Q: The target is a nucleotidyltransferase family protein from Verrucomicrobiota: MHIRGKPDRRGTRNYRNPSSGLRRGLPSLLIGANAVIMLGHIRNTIDLDLLVPEYARSEWLDLLRDLGYRFFDGAAAFAQFEPLDKTGSPVDLMFVEQSTWEKLKKGAKEMDLGGERVLLPRPEYLVALKLHAAASPTRSKPEVDWEDIRQIVRIAALDPAEESFRALILRYGGEDALAKIQSFSREK

The starting binder is a nanobody, numbered sequentially along its chain: ELQLVESGGGLVQAGGSLTVSCAASGRTISTYIMGWSRQAPGKERELVAGISGGGNTDYADTVKGRFTISRDNAKNTLYLQMNSLKPEDTAMYYCAADQFVISPDDFDYWGQGTQVTVSG

Where do they meet?

A: At a largely helical site, where CDR1 meets target Glu97, CDR2 lies by target Tyr172 and Gly173, and CDR3 reaches target Lys103, Tyr125 and Arg171. Every structure and binding effect here is computed rather than measured.

Q: Binder Asp98 in CDR3 forms a salt bridge with target Lys103. Where does D98R stand against the starting design, our incumbent?

A: Far behind in predicted binding. No reliable pose emerges; arginine probably turns attraction to the lysine into repulsion.

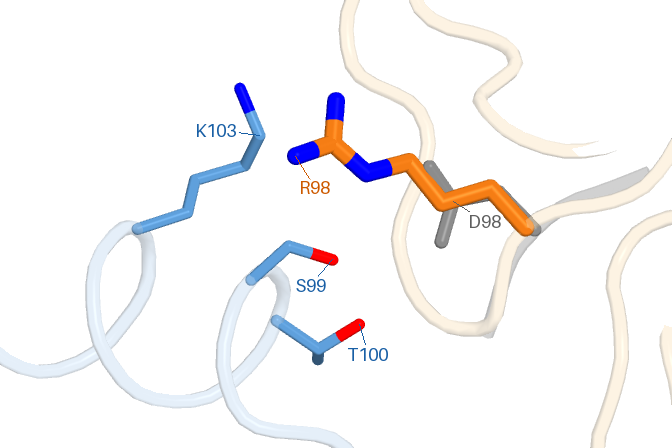
D98R beside target Ser99, Thr100 and Lys103, with the old side chain gray, the new orange and target residues blue. Dashes in these pictures mark polar contacts in a single prediction; some don't hold up in repeat predictions, and the text doesn't count them.

Q: Binder Tyr32 hydrogen-bonds to target Glu97. Binder Phe100 nestles against target Leu104, Tyr125, Ala128 and Tyr172 and, like binder Asp106, bonds through its backbone to target Lys103. Would Y32L, F100R and D106L improve our hit?

A: No, a large predicted setback, with no dependable pose. Burying a charge among hydrophobic groups is a plausible cause, but the mutations aren't separated.

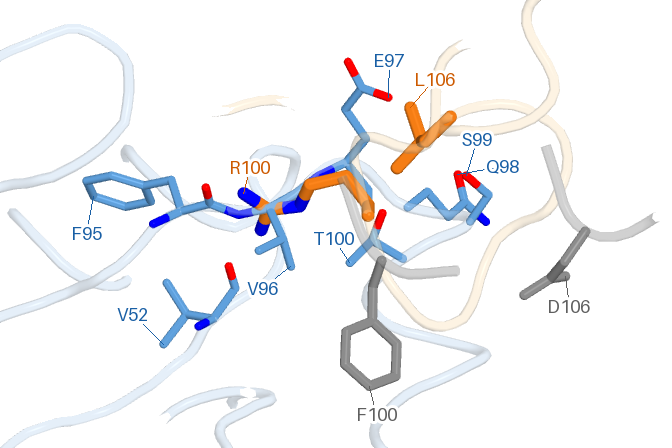
F100R and D106L, laid onto the earlier design's pose, near target Val96, Glu97 and Thr100.

Q: Weaker or stronger: F100Y alone, adding a hydroxyl to that ring?

A: Much weaker, by prediction. The candidate cannot be placed confidently, suggesting the pocket has no room or partner for a hydroxyl.

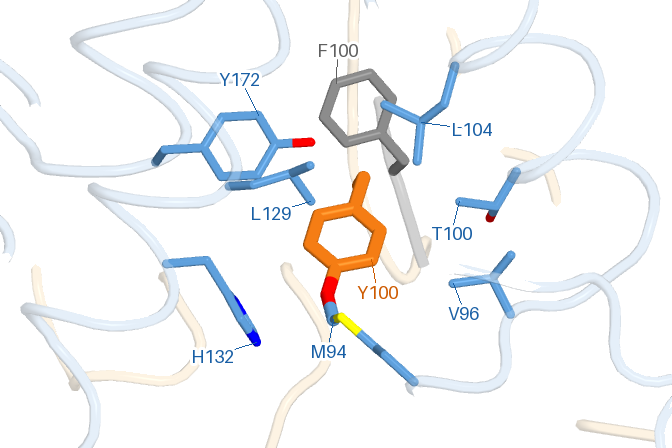
F100Y among target Leu104, Leu129, His132 and Tyr172.

Q: Assume F100S and D106Q come with S103Y, at a binder serine that grazes target Arg171. Is binding predicted to drop?

A: Yes, sharply, and the pose is uncertain. Losing the phenyl ring may empty the pocket, though any of the three could contribute.

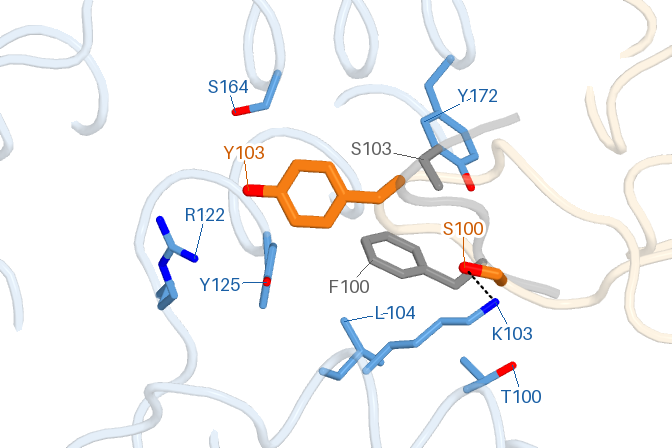
F100S and S103Y with target Lys103, Leu104, Tyr125 and Tyr172.

Q: Binder Tyr109 in CDR3 rests against target Glu97 and hydrogen-bonds to it. Which way would Y109L move binding?

A: Downward, in the model. Leucine makes no lasting contact and cannot supply that hydrogen bond. Binder Tyr32 now leans on the glutamate, apparently without compensating.

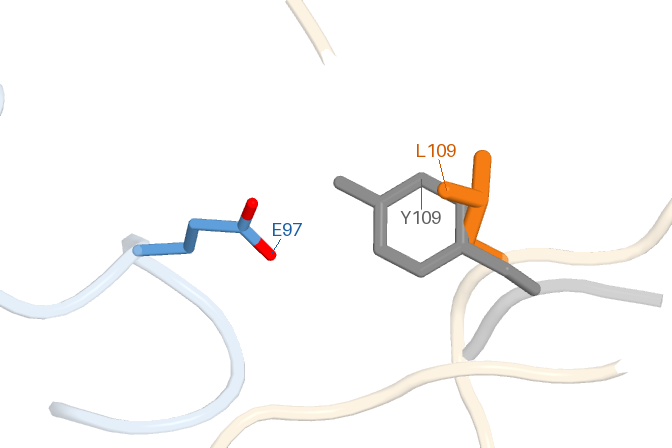
Y109L beside target Glu97.

Q: Where does S103D stand, changing only the binder serine near target Arg171?

A: Ahead in predicted binding, so it becomes the incumbent. Contacts don't explain this, since the aspartate holds none steadily. Longer-range attraction to the arginine is possible.

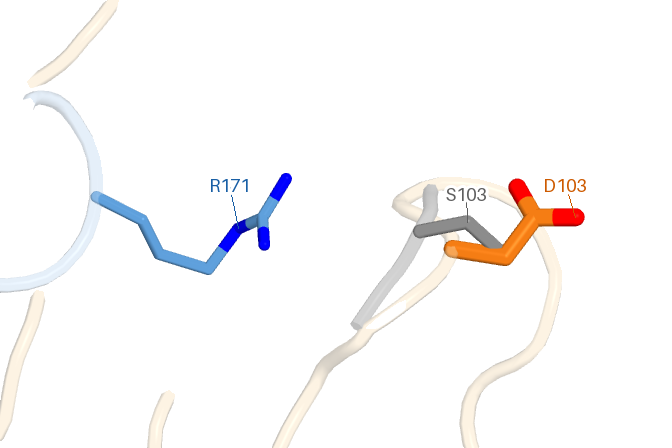
S103D beside target Arg171.

Q: Binder Arg27 and Asp98 pair with target Glu97 and Lys103, respectively. Binder Val101 touches target Arg171, its backbone bonding to that residue and target Tyr172. Would R27N, D98E and V101W be an improvement?

A: No, a major predicted setback, without a trustworthy pose. Disturbed salt bridges or tryptophan's bulk could be responsible.

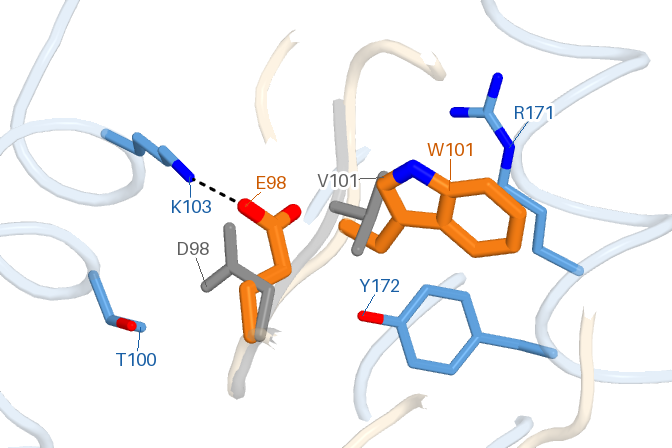
V101W and D98E with target Thr100, Lys103, Arg171 and Tyr172.

Q: In the binder's CDR2, Asn56 bonds to target Tyr172's backbone and touches target Gly173 and Gly174, while Asp58 has no stable partner. Weaker or stronger: N56I and D58F, plus R27K opposite target Glu97?

A: Stronger, by prediction, and all three join the incumbent. Binder Lys27 keeps the salt bridge, binder Ile56 fits against target Ala135, Tyr172 and Gly173, and binder Phe58 lies against target Arg171. Added nonpolar packing probably helps, though this candidate cannot apportion credit.

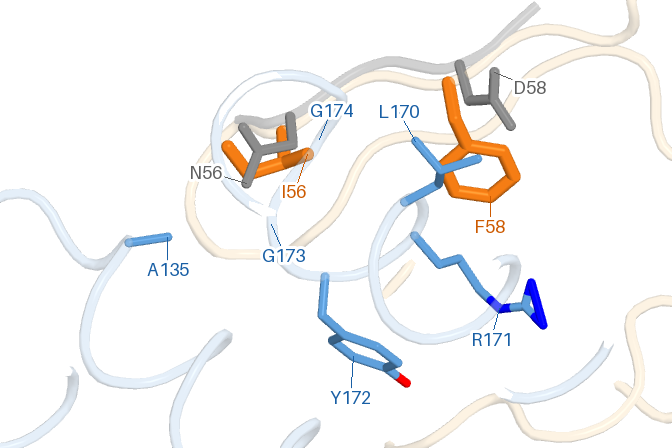
N56I and D58F with target Ala135, Arg171, Tyr172 and Gly173.

Q: Binder Ile102 in CDR3 touches target Lys103 and Tyr125, and its backbone bonds to target Arg171. Assuming I102M, is binding predicted to drop?

A: Yes. Methionine keeps the bond and the tyrosine contact but trades target Lys103 for Leu168. A stiffer, branched side chain may fit better.

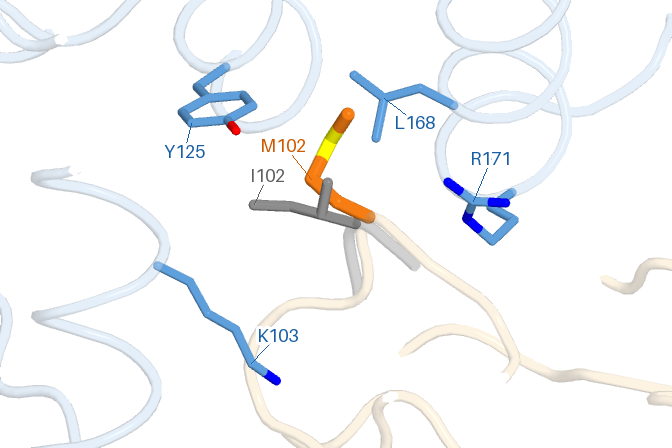
I102M among target Lys103, Tyr125, Leu168 and Arg171.

Q: If this incumbent acquires F100Y, in the pocket by target Leu104 and Tyr125, where does binding go?

A: Steeply downward, the prediction says, again with no reliable pose. The changes elsewhere apparently don't offset the hydroxyl's cost.

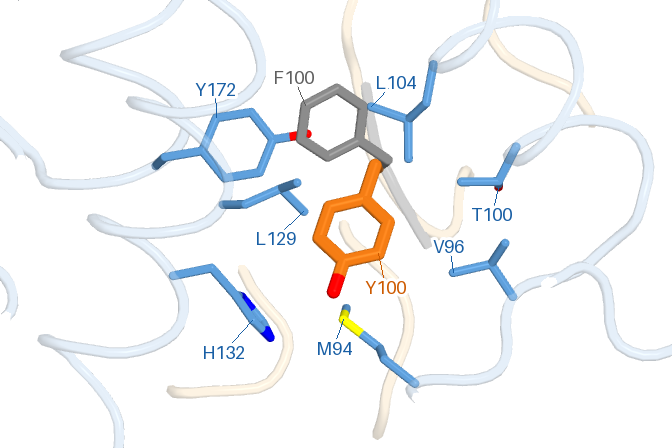
F100Y with target Val96, Leu104, Leu129 and Tyr172.

Q: Binder Gln99 touches target Val96, Glu97 and Thr100, hydrogen-bonding to the threonine and the glutamate's backbone. Where does Q99N stand?

A: Far behind, as modelled. Asparagine only brushes the target; one carbon shorter, its amide probably cannot reach those partners.

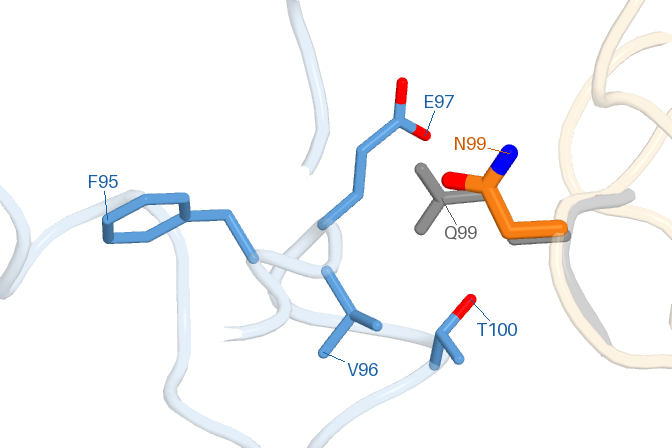
Q99N beside target Val96, Glu97 and Thr100.

Q: Binder Lys27 and Tyr32 in CDR1 engage target Glu97, and binder Phe58 meets target Arg171. Would K27R, Y32N and F58Y improve matters?

A: No, a predicted setback. The arginine retains the salt bridge, but binder Asn32 and Tyr58 hold no lasting contacts. Either loss could explain it.

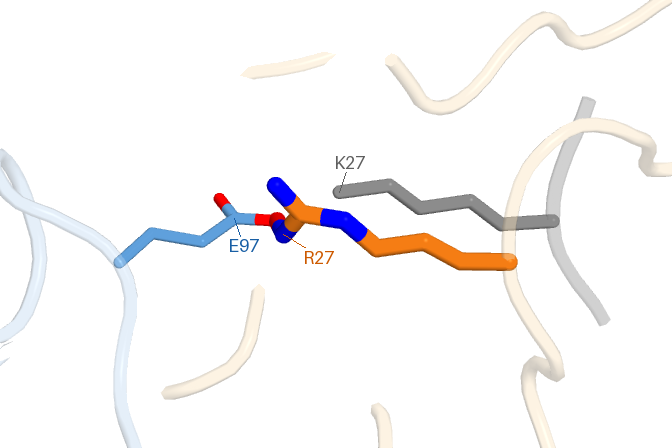
K27R beside target Glu97.

Q: Binder Pro104 in CDR3 skims target Arg171. Weaker or stronger with P104D?

A: Neither, by prediction, so the incumbent stays. The aspartate forms a salt bridge with that arginine, but binder Val101 loses its backbone bond there, and binder Asp106 replaces Asp108 in pairing with target Lys103. Gains and losses seem to cancel.

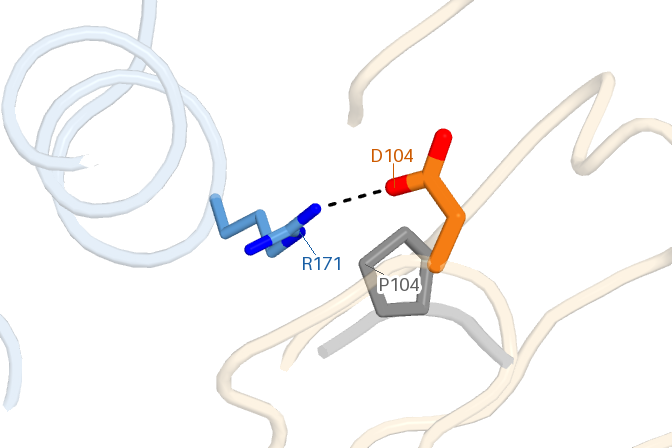
P104D beside target Arg171.

Q: Binder Gly54 in CDR2 scarcely reaches target His132, Ala135 and Pro137. Assume G54W: is binding predicted to drop?

A: No, it's predicted to rise, and the mutation is kept. Tryptophan covers those residues and target Ser136, hydrogen-bonding to the histidine's side chain and backbone. Filling this space apparently outweighs some packing lost by binder Ile56 and Gln99.

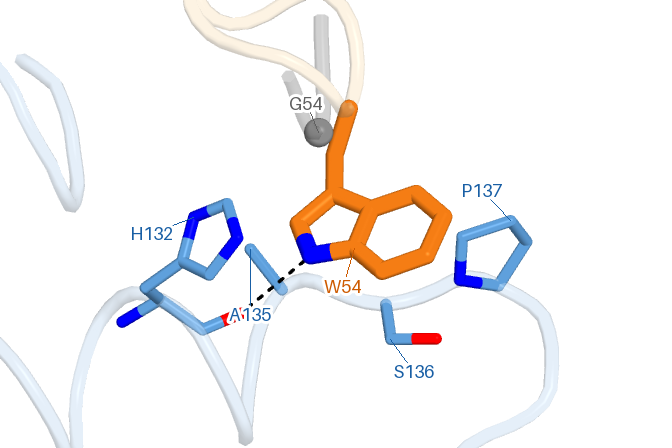
G54W among target His132, Ala135, Ser136 and Pro137.

Q: Binder Phe58 and Val101 lean on target Arg171, and binder Tyr109 on target Glu97. Which way would F58W, V101A and Y109L move binding?

A: Far downward, as computed. Binder Trp58 shifts to target Leu170, binder Ala101 keeps only backbone bonds, and binder Leu109 disengages. Binder Phe100 also loses its bond to target Lys103. Y109L is unfavorable alone, and lost packing on the arginine may add to that.

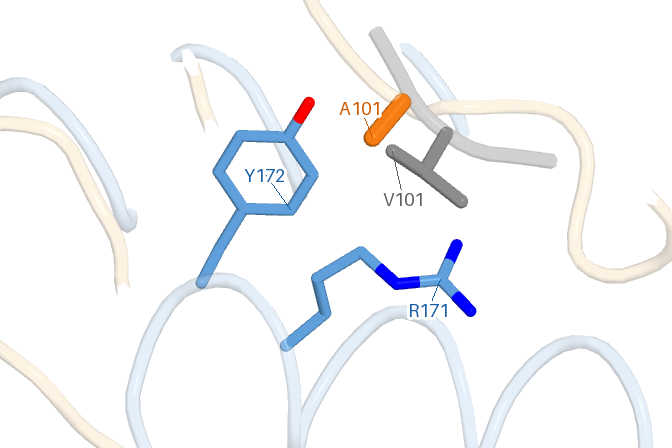
V101A beside target Arg171 and Tyr172.

Q: Binder Ile56 now touches target Ala135 and Gly173. Where does the reversion I56N stand?

A: Far behind in predicted binding. Asparagine makes only glancing contact, suggesting that nonpolar packing matters here, at least alongside binder Trp54 and Phe58.

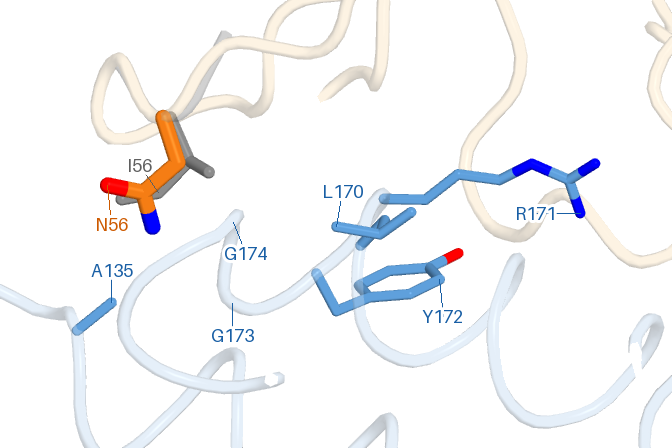
I56N with target Ala135, Tyr172, Gly173 and Gly174.

Q: Which design is best overall?

A: The one carrying R27K, G54W, N56I, D58F and S103D, with a confidently modelled interface and far better predicted binding than the start: ELQLVESGGGLVQAGGSLTVSCAASGKTISTYIMGWSRQAPGKERELVAGISGWGITFYADTVKGRFTISRDNAKNTLYLQMNSLKPEDTAMYYCAADQFVIDPDDFDYWGQGTQVTVSG

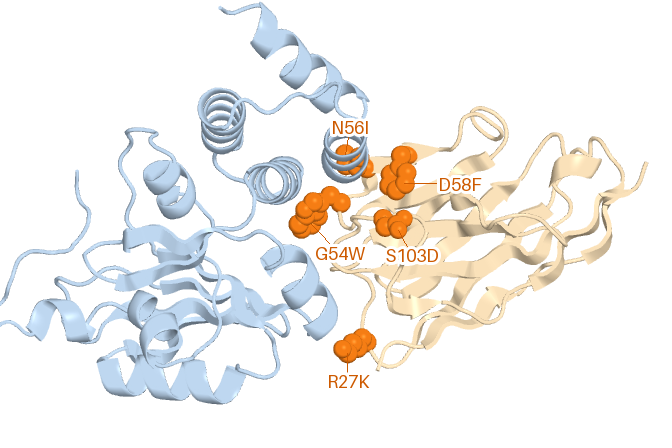
The final complex, target pale blue and binder pale orange, with side chains differing from the start as orange spheres.

Q: What does this target want from a binder?

A: In the binder's CDR3, the predictions favor Asp98 for its charge against target Lys103, Gln99 for its reach to target Thr100, and Phe100 for the hydrophobic pocket, followed by branched Val101 and Ile102. Around target Glu97, they favor binder tyrosines at 32 and 109 and a positive charge at 27. In CDR2 they favor hydrophobic bulk: binder Trp54 by target His132, Ile56 by target Ala135 and, less certainly, Phe58 by target Arg171. Aspartate at binder position 103 is favored for unclear reasons.

They argue against reversing the binder's charge at 98, shortening 99, adding polarity at 100 or 56, and assuming that an extra salt bridge must help.